Researcher: What is the target, and where does the binder sit?

Modeller: It is immunity protein 45 of a Cupriavidus polymorphic toxin system, or possibly one domain of it. The site spans the start of its chain and neighboring strands. All structures and binding effects here are computed, not measured.

Researcher: The target sequence is MMKIRKLLDIRERSIRYGSVFRVLGKWPYEPLVDFLLVYSPGCDRKSNLVVSTGHKAGLIMERLPLESSLEHGANGISTKWAISNWDEWIYPDCPIEDVFVID

The starting 78-residue minibinder is MDEYVKKLLEKYSDDEKLRKFFEDFIERAEEEKKNNPNYNEGDAWRLLVEVAREHGIEEFDSDDVKVIQKLMKKILNQ

Predicted complex (target, then binder):
């Protein structure tokens, strides 16, 4: 089962680890590219985005700051943080209204 | 492509909602590609989401996702 929702339409307080941000990519990414939200224990920045499609698959494209989590030990990142910080921290080349979350 | 589409629509013959969605998406995607020599996967995805919303479809099961992925590759490689 694949739920396809716009990031801006998500009502849940958090986006869980294992969720995918599907975005319209600009070179060097393919025109459609996925960023997988992963948990990386043992690092100061435990929430990371990994490219999961295309020729850049496996690249850690961003290591998210601590404030991206609702609280210590959360099962994902804050939805509000992701929306408010999309342009600064994640991928401004894709307008936020074109960002989809697949979980 | 015509044979693939025929088999796809037969697969969904008992699911009118999904069959109509696939018919609409395929027709519109082929028209968009015809009018845009640089038609890419982002364009196809945007259309897919739009058509799904128009048909009241908010999610796909795993088998339907596999069909969509294969269909998009066929459209973009033709």
């Amino acid at each position: 089962m694949m739920k396809i929702r716009k990031l801006l339409d998500i009502r849940e307080r958090s986006i869980r680890y294992g969720s995918v941000f599907r975005v319209l990519g600009k070179w060097p990414y393919e025109p459609l590219v996925d960023f997988l939200l992963v948990y990386s224990p043992g690092c100061d920045r435990k929430s990371n985005l990994v490219v999961s499609t295309g020729h850049k698959a496996g690249l850690i494209m961003e290591r998210l700051p601590l404030e991206s989590s609702l609280e210590h030990g959360a099962n994902g990142i804050s939805t509000k943080w992701a929306i408010s910080n999309w342009d600064e921290w994640i991928y401004p080349d894709c307008p936020i209204e074109d960002v989809f979350v697949i979980d | 492509m015509d044979e693939y589409v025929k088999k796809l629509l037969e697969k969904y013959s008992d699911d009118e909602k999904l069959r109509k969605f696939f018919e609409d998406f395929i027709e519109r995607a082929e028209e968009e590609k015809k009018n845009n020599p640089n038609y890419n996967e982002g364009d196809a995805w945007r259309l897919l989401v739009e058509v799904a919303r128009e048909h009241g479809i908010e999610e796909f099961d795993s088998d339907d996702v596999k069909v969509i992925q294969k269909l998009m590759k066929k459209i973009l490689n033709q």

What happens with binder leucine 48 to phenylalanine and lysine 74 to phenylalanine?

Modeller: The pair is predicted to boost binding and becomes the best design so far. Neither original residue has a steady target contact. Phe48, in helix 3, now grazes target Ile4, perhaps adding hydrophobic cover, while Phe74 makes no lasting contact. Binder Phe60 also gains contact with target Met2, and binder Asp61 loosens from target Met1.

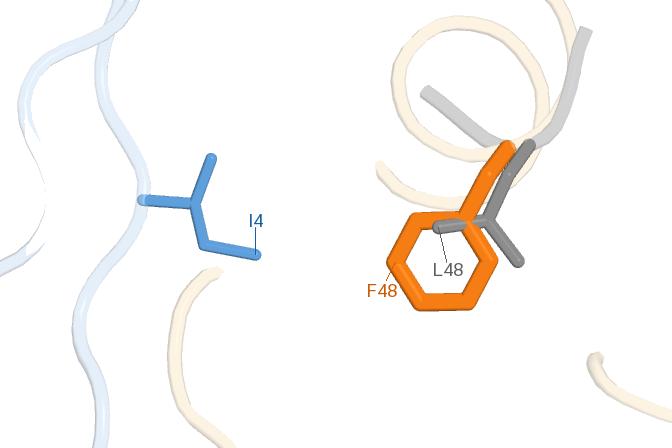
Leucine 48 to phenylalanine beside target Ile4, with the old side chain gray, the new one orange and target residues blue. In every panel, a dashed line is a polar contact in that particular model; the text counts only contacts that most of the models share.

Researcher: What about binder alanine 52 to serine, aspartate 63 to asparagine and lysine 66 to glutamate?

Modeller: This variant is computed to be unfavorable and is dropped. These helical positions have no steady target contact before or after, so contacts do not explain the loss.

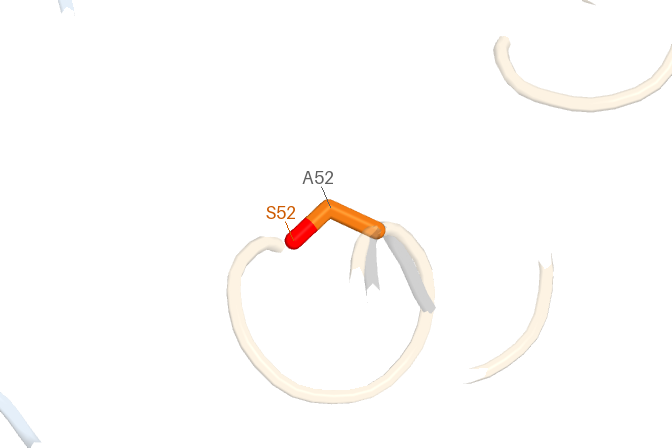
Alanine 52 to serine, with the old binder laid onto the new pose and no target residue close enough to draw.

Researcher: And binder glutamate 41 to lysine, aspartate 61 to glutamate and isoleucine 68 to valine?

Modeller: They are predicted to diminish binding sharply and are discarded. Glu41 lies against target Pro31 and Leu32, Asp61 brushes target Met1, and Ile68 has no steady contact. The variant cannot be placed reliably, so blaming the charge reversal is only a guess.

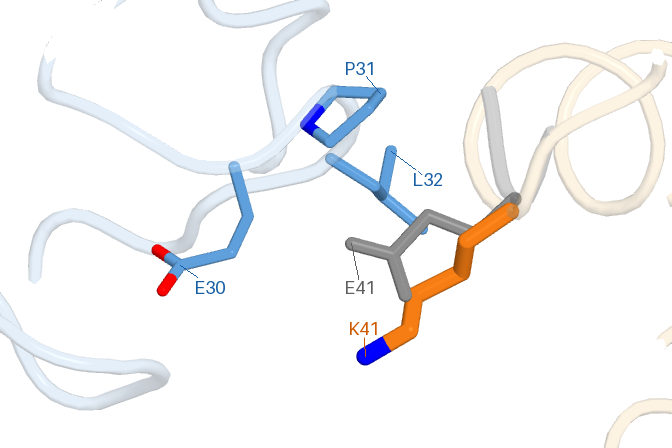
Glutamate 41 to lysine near target Glu30, Pro31 and Leu32, laid onto the earlier pose.

Researcher: How about binder glutamate 58 to glutamine, glutamate 59 to aspartate and phenylalanine 60 to histidine?

Modeller: The calculation strongly disfavors them, so the best design so far stands. In the original loop, Glu58 and Phe60 form backbone hydrogen bonds with target Ile4 and Met2 respectively, while Glu59 meets target Met1 and Lys3. Phe60 also rests against Met2 and Ile4, which polar histidine may suit poorly, though the variant's placement is uncertain.

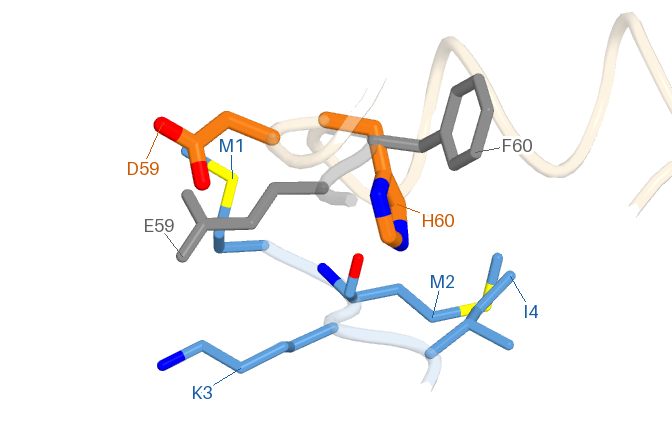
Phenylalanine 60 to histidine and glutamate 59 to aspartate near target Met1, Met2, Lys3 and Ile4, laid onto the earlier pose.

Researcher: What of binder alanine 52 to serine with glutamate 58 to glycine?

Modeller: That is predicted to destabilize the complex severely and is set aside, with no dependable pose. Ala52 has no steady contact, and Glu58 bonds to target Ile4 through backbone that glycine retains, so the cause is unclear.

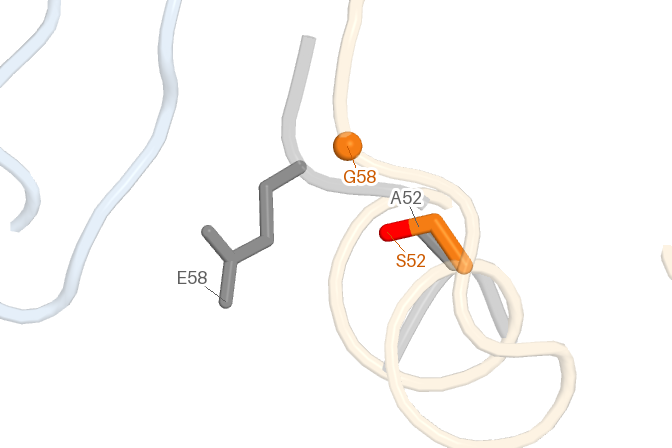
Glutamate 58 to glycine and alanine 52 to serine, laid onto the earlier pose, with no target residue close enough to draw.

Researcher: And binder aspartate 24 to glutamate, glutamate 41 to alanine and glutamate 58 to glycine?

Modeller: These are predicted to be advantageous and are carried forward. The pose shifts: the backbone partner of binder position 58 moves from target Ile4 to Lys6, and that of Phe60 from target Met2 to Ile4. Binder Glu59 trades target Met1 for Arg5, Val49 reaches target Asp98, and Arg53 escapes the like charge of target Lys6.

Binder Ala41 only skims target Leu32, both it and Asn40 lose target Pro31, and position 24 stays out of contact. Glycine's flexibility may permit the new pairing, but its earlier result suggests that context matters.

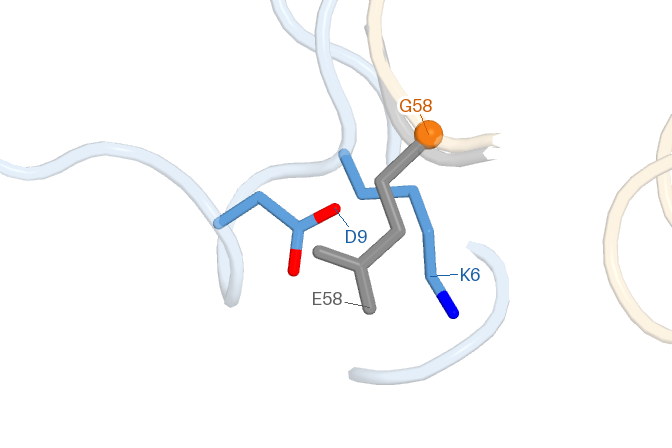
Glutamate 58 to glycine near target Lys6 and Asp9, with the old binder laid onto the new pose.

Researcher: What do binder valine 49 to asparagine and phenylalanine 60 to methionine do?

Modeller: They are predicted to be highly damaging and are not kept. Val49 touches target Asp98 and Phe100, and Phe60 supplies backbone pairing with target Ile4. No trustworthy pose emerges, but burying a polar amide against Phe100 could be costly.

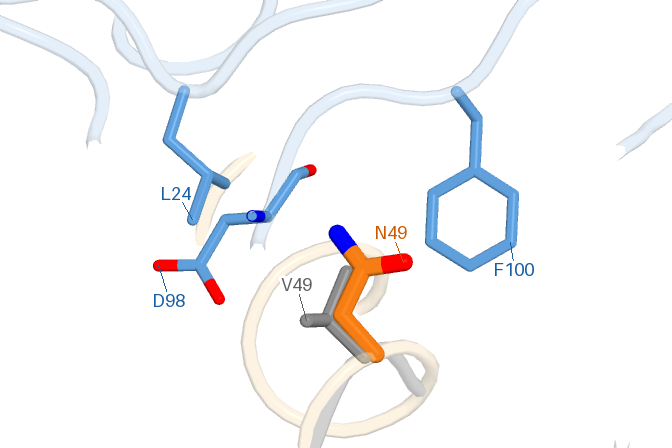
Valine 49 to asparagine near target Leu24, Asp98 and Phe100, laid onto the earlier pose.

Researcher: How about binder aspartate 14 to lysine, valine 49 to isoleucine and serine 62 to glutamate?

Modeller: The calculation favors this variant, which becomes the best design so far. Ile49 keeps target Asp98 and Phe100 and adds Leu24, plausibly because its extra carbon fills hydrophobic space. Glu62, in helix 4, touches target Met2 as well as serine's partner Met1. Binder Asn40 regains target Pro31, while position 14 remains out of contact. No substitution can take sole credit.

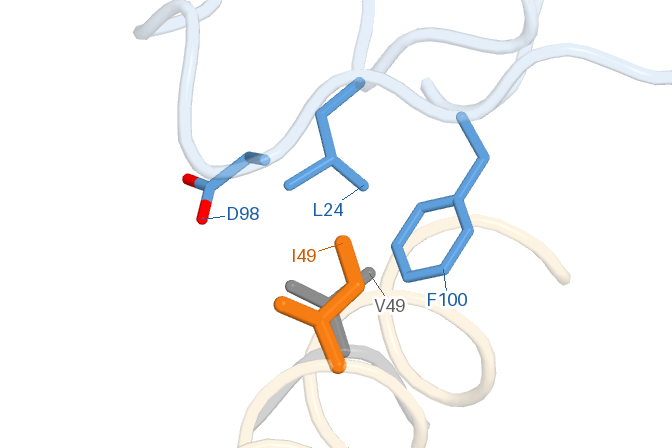
Valine 49 to isoleucine beside target Leu24, Asp98 and Phe100.

Researcher: And binder glycine 58 to arginine with glutamate 62 to leucine?

Modeller: Binding is predicted to diminish greatly, so both are dropped. Gly58 pairs with the backbone of target Lys6, and Glu62 lies against target Met1 and Met2. The new pose is unreliable, but arginine might crowd the loop or repel Lys6.

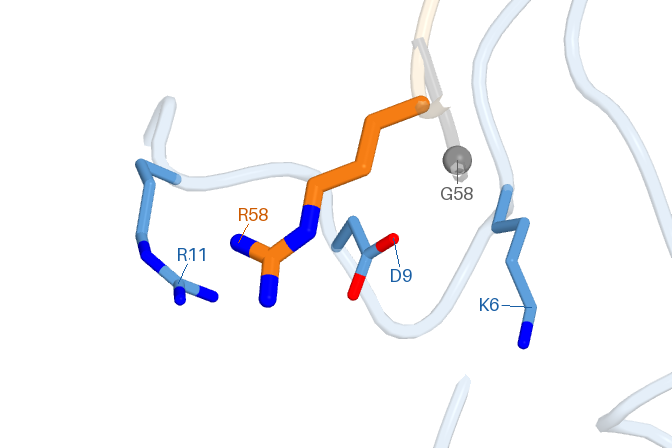
Glycine 58 to arginine near target Lys6, Asp9 and Arg11.

Researcher: What about binder glycine 58 to arginine with glutamate 59 to tyrosine?

Modeller: This is computed to be very unfavorable and is discarded, again without a credible pose. Besides altering the residue paired with target Lys6, it removes an acid beside target Arg5. Both losses involving Arg58 cast suspicion on it, though it never appears alone.

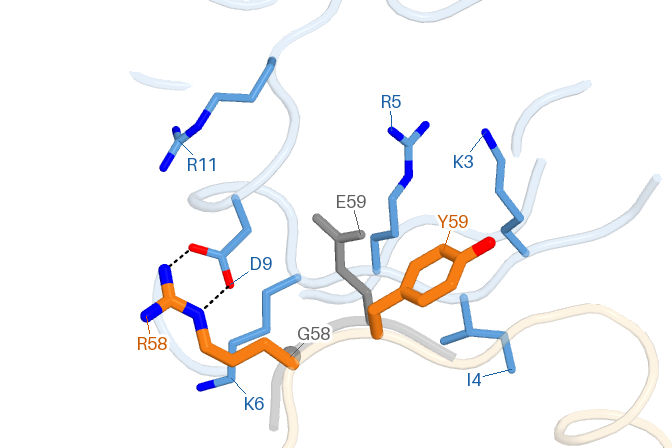
Glycine 58 to arginine and glutamate 59 to tyrosine near target Ile4, Arg5, Lys6 and Arg11.

Researcher: And binder glutamate 62 to serine with lysine 66 to arginine?

Modeller: They are predicted to be tolerated, with about no change, so the best design so far stays. Ser62 keeps target Met1 and exchanges packing against Met2 for a backbone hydrogen bond to it, which may compensate. Position 66 has no steady contact either way.

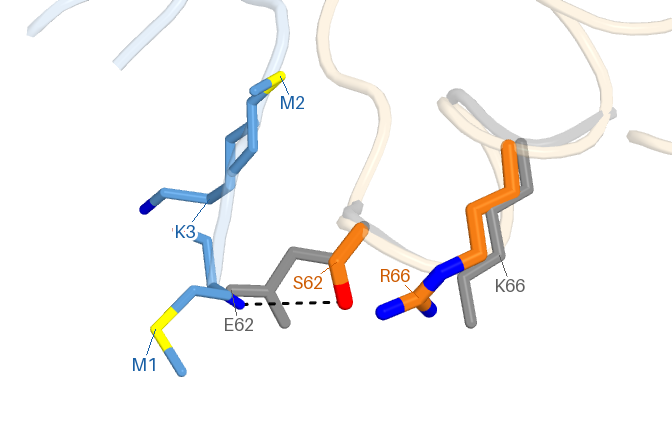
Glutamate 62 to serine and lysine 66 to arginine near target Met1, Met2 and Lys3.

Researcher: What follows from binder asparagine 40 to phenylalanine, arginine 46 to glutamate and isoleucine 49 to tryptophan?

Modeller: The calculation heavily disfavors them, and they are rejected. Asn40 meets target Pro31, Arg46 meets target Leu24, and Ile49 nestles among target Leu24, Asp98 and Phe100. Tryptophan may be too bulky there, although the variant's placement is unresolved.

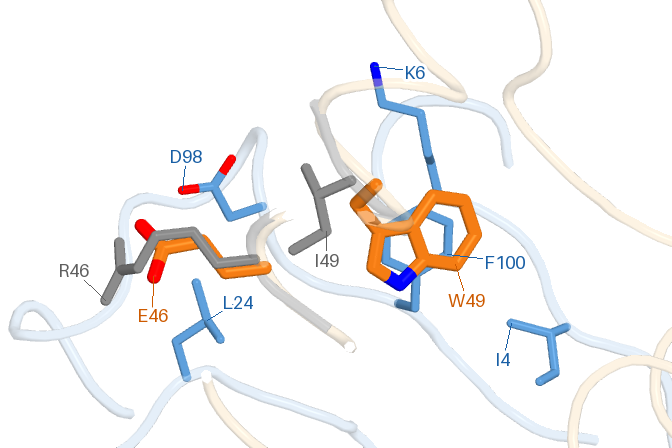
Isoleucine 49 to tryptophan and arginine 46 to glutamate near target Leu24, Asp98 and Phe100, laid onto the earlier pose.

Researcher: How about binder glutamate 62 to proline and valine 65 to isoleucine?

Modeller: The pair is predicted to destabilize the complex greatly and is dropped. Glu62 contacts target Met1 and Met2, and Val65 contacts target Met1, Lys3 and Ile4. With no reliable pose, one can only suspect that proline constrains the backbone or isoleucine crowds this segment.

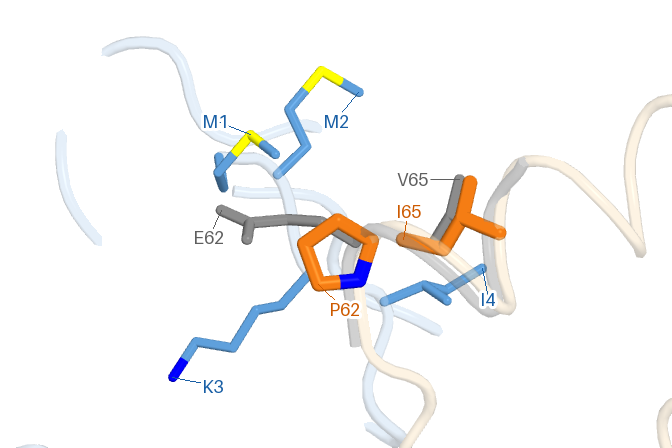
Valine 65 to isoleucine and glutamate 62 to proline near target Met1, Met2, Lys3 and Ile4.

Researcher: And binder leucine 47 to alanine with alanine 52 to serine?

Modeller: These are predicted to boost binding and are kept. Position 47 has no steady contact before or after, while position 52 now lightly touches target Lys6 and Phe100. Binder Phe48 also settles against Phe100, perhaps through a small adjustment of helix 3. Ser52 appears in earlier losing variants, so its effect may depend on its surroundings.

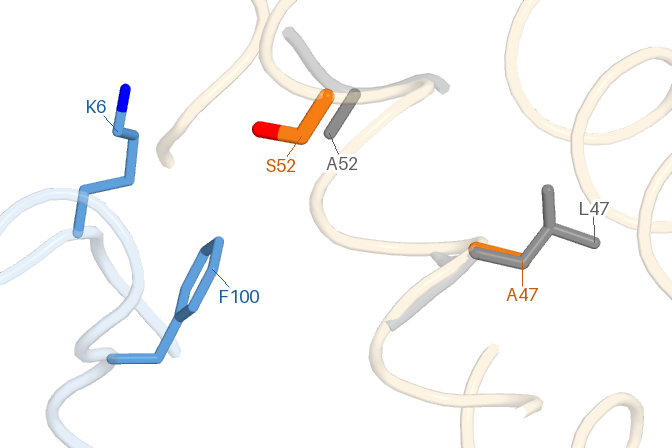
Alanine 52 to serine and leucine 47 to alanine, with target Lys6 and Phe100.

Researcher: What about binder asparagine 40 to arginine, isoleucine 49 to tyrosine and phenylalanine 60 to glutamate?

Modeller: They are predicted to be severely damaging and are discarded, with no convincing pose. The original residues meet target Pro31, the patch around Phe100 and the Ile4 backbone, respectively. Tyrosine may overfill the patch, and glutamate may unsettle the loop.

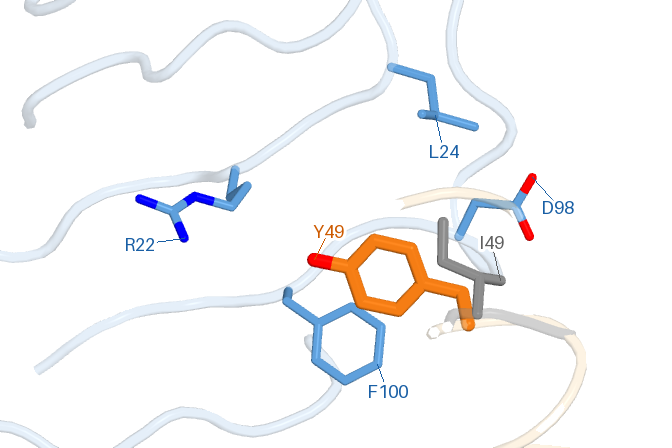
Isoleucine 49 to tyrosine near target Arg22, Leu24, Asp98 and Phe100, laid onto the earlier pose.

Researcher: And binder phenylalanine 48 to glutamine, isoleucine 49 to methionine and phenylalanine 60 to tyrosine?

Modeller: This variant is computed to be strongly unfavorable and is not kept. Phe48 and Ile49 both lean on target Phe100, while Phe60 pairs with target Ile4. The pose is doubtful, but polar glutamine and flexible methionine may cover Phe100 less well.

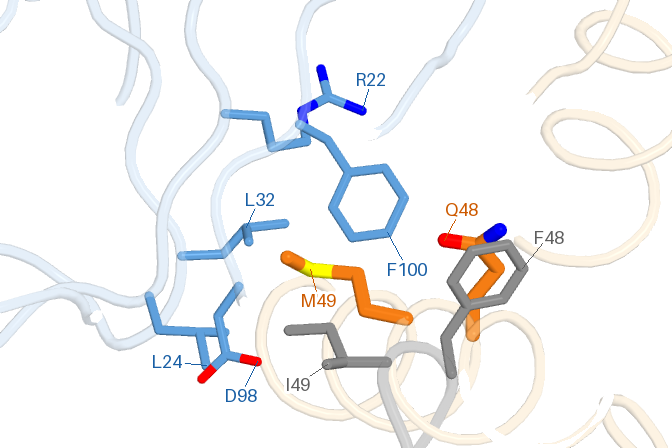
Isoleucine 49 to methionine and phenylalanine 48 to glutamine near target Leu24, Leu32 and Phe100.

Researcher: Which design is best overall?

Modeller: It is the variant that adds leucine 47 to alanine and alanine 52 to serine to the earlier retained substitutions. It is predicted to bind far better than the start, with a confidently modelled interface.

Its sequence is MDEYVKKLLEKYSKDEKLRKFFEEFIERAEEEKKNNPNYNAGDAWRAFIEVSREHGIGEFDEDDVKVIQKLMKFILNQ

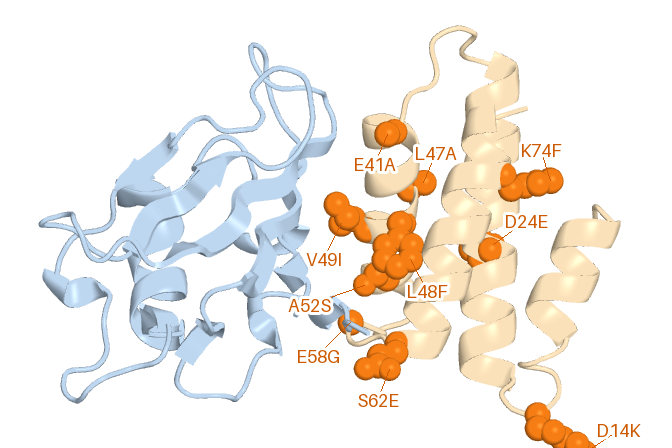
The final complex, with the target pale blue, the binder pale orange and side chains that differ from the start as orange spheres.

Researcher: What does this target want from a binder?

Modeller: The predictions favor hydrophobic cover from binder helix 3: Trp45 over target Arg22, Leu24, Leu32 and Phe100, Phe48 against Phe100, and a compact, branched Ile49 between Leu24 and Phe100. Nearby, binder Arg53 forms a salt bridge with target Asp98, while Asn40 and a small Ala41 meet target Pro31 and Leu32.

They also favor backbone pairing of binder Gly58 and Phe60 with target Lys6 and Ile4, with acidic Glu59 beside target Arg5. In helix 4, glutamate or serine at 62, together with Val65, suits the start of the target chain.

The predictions disfavor variants that replace binder Phe60 or carry arginine at 58, leucine or proline at 62, or asparagine, methionine or a large aromatic at 49. Each comes with other substitutions, so these are cautions about combinations.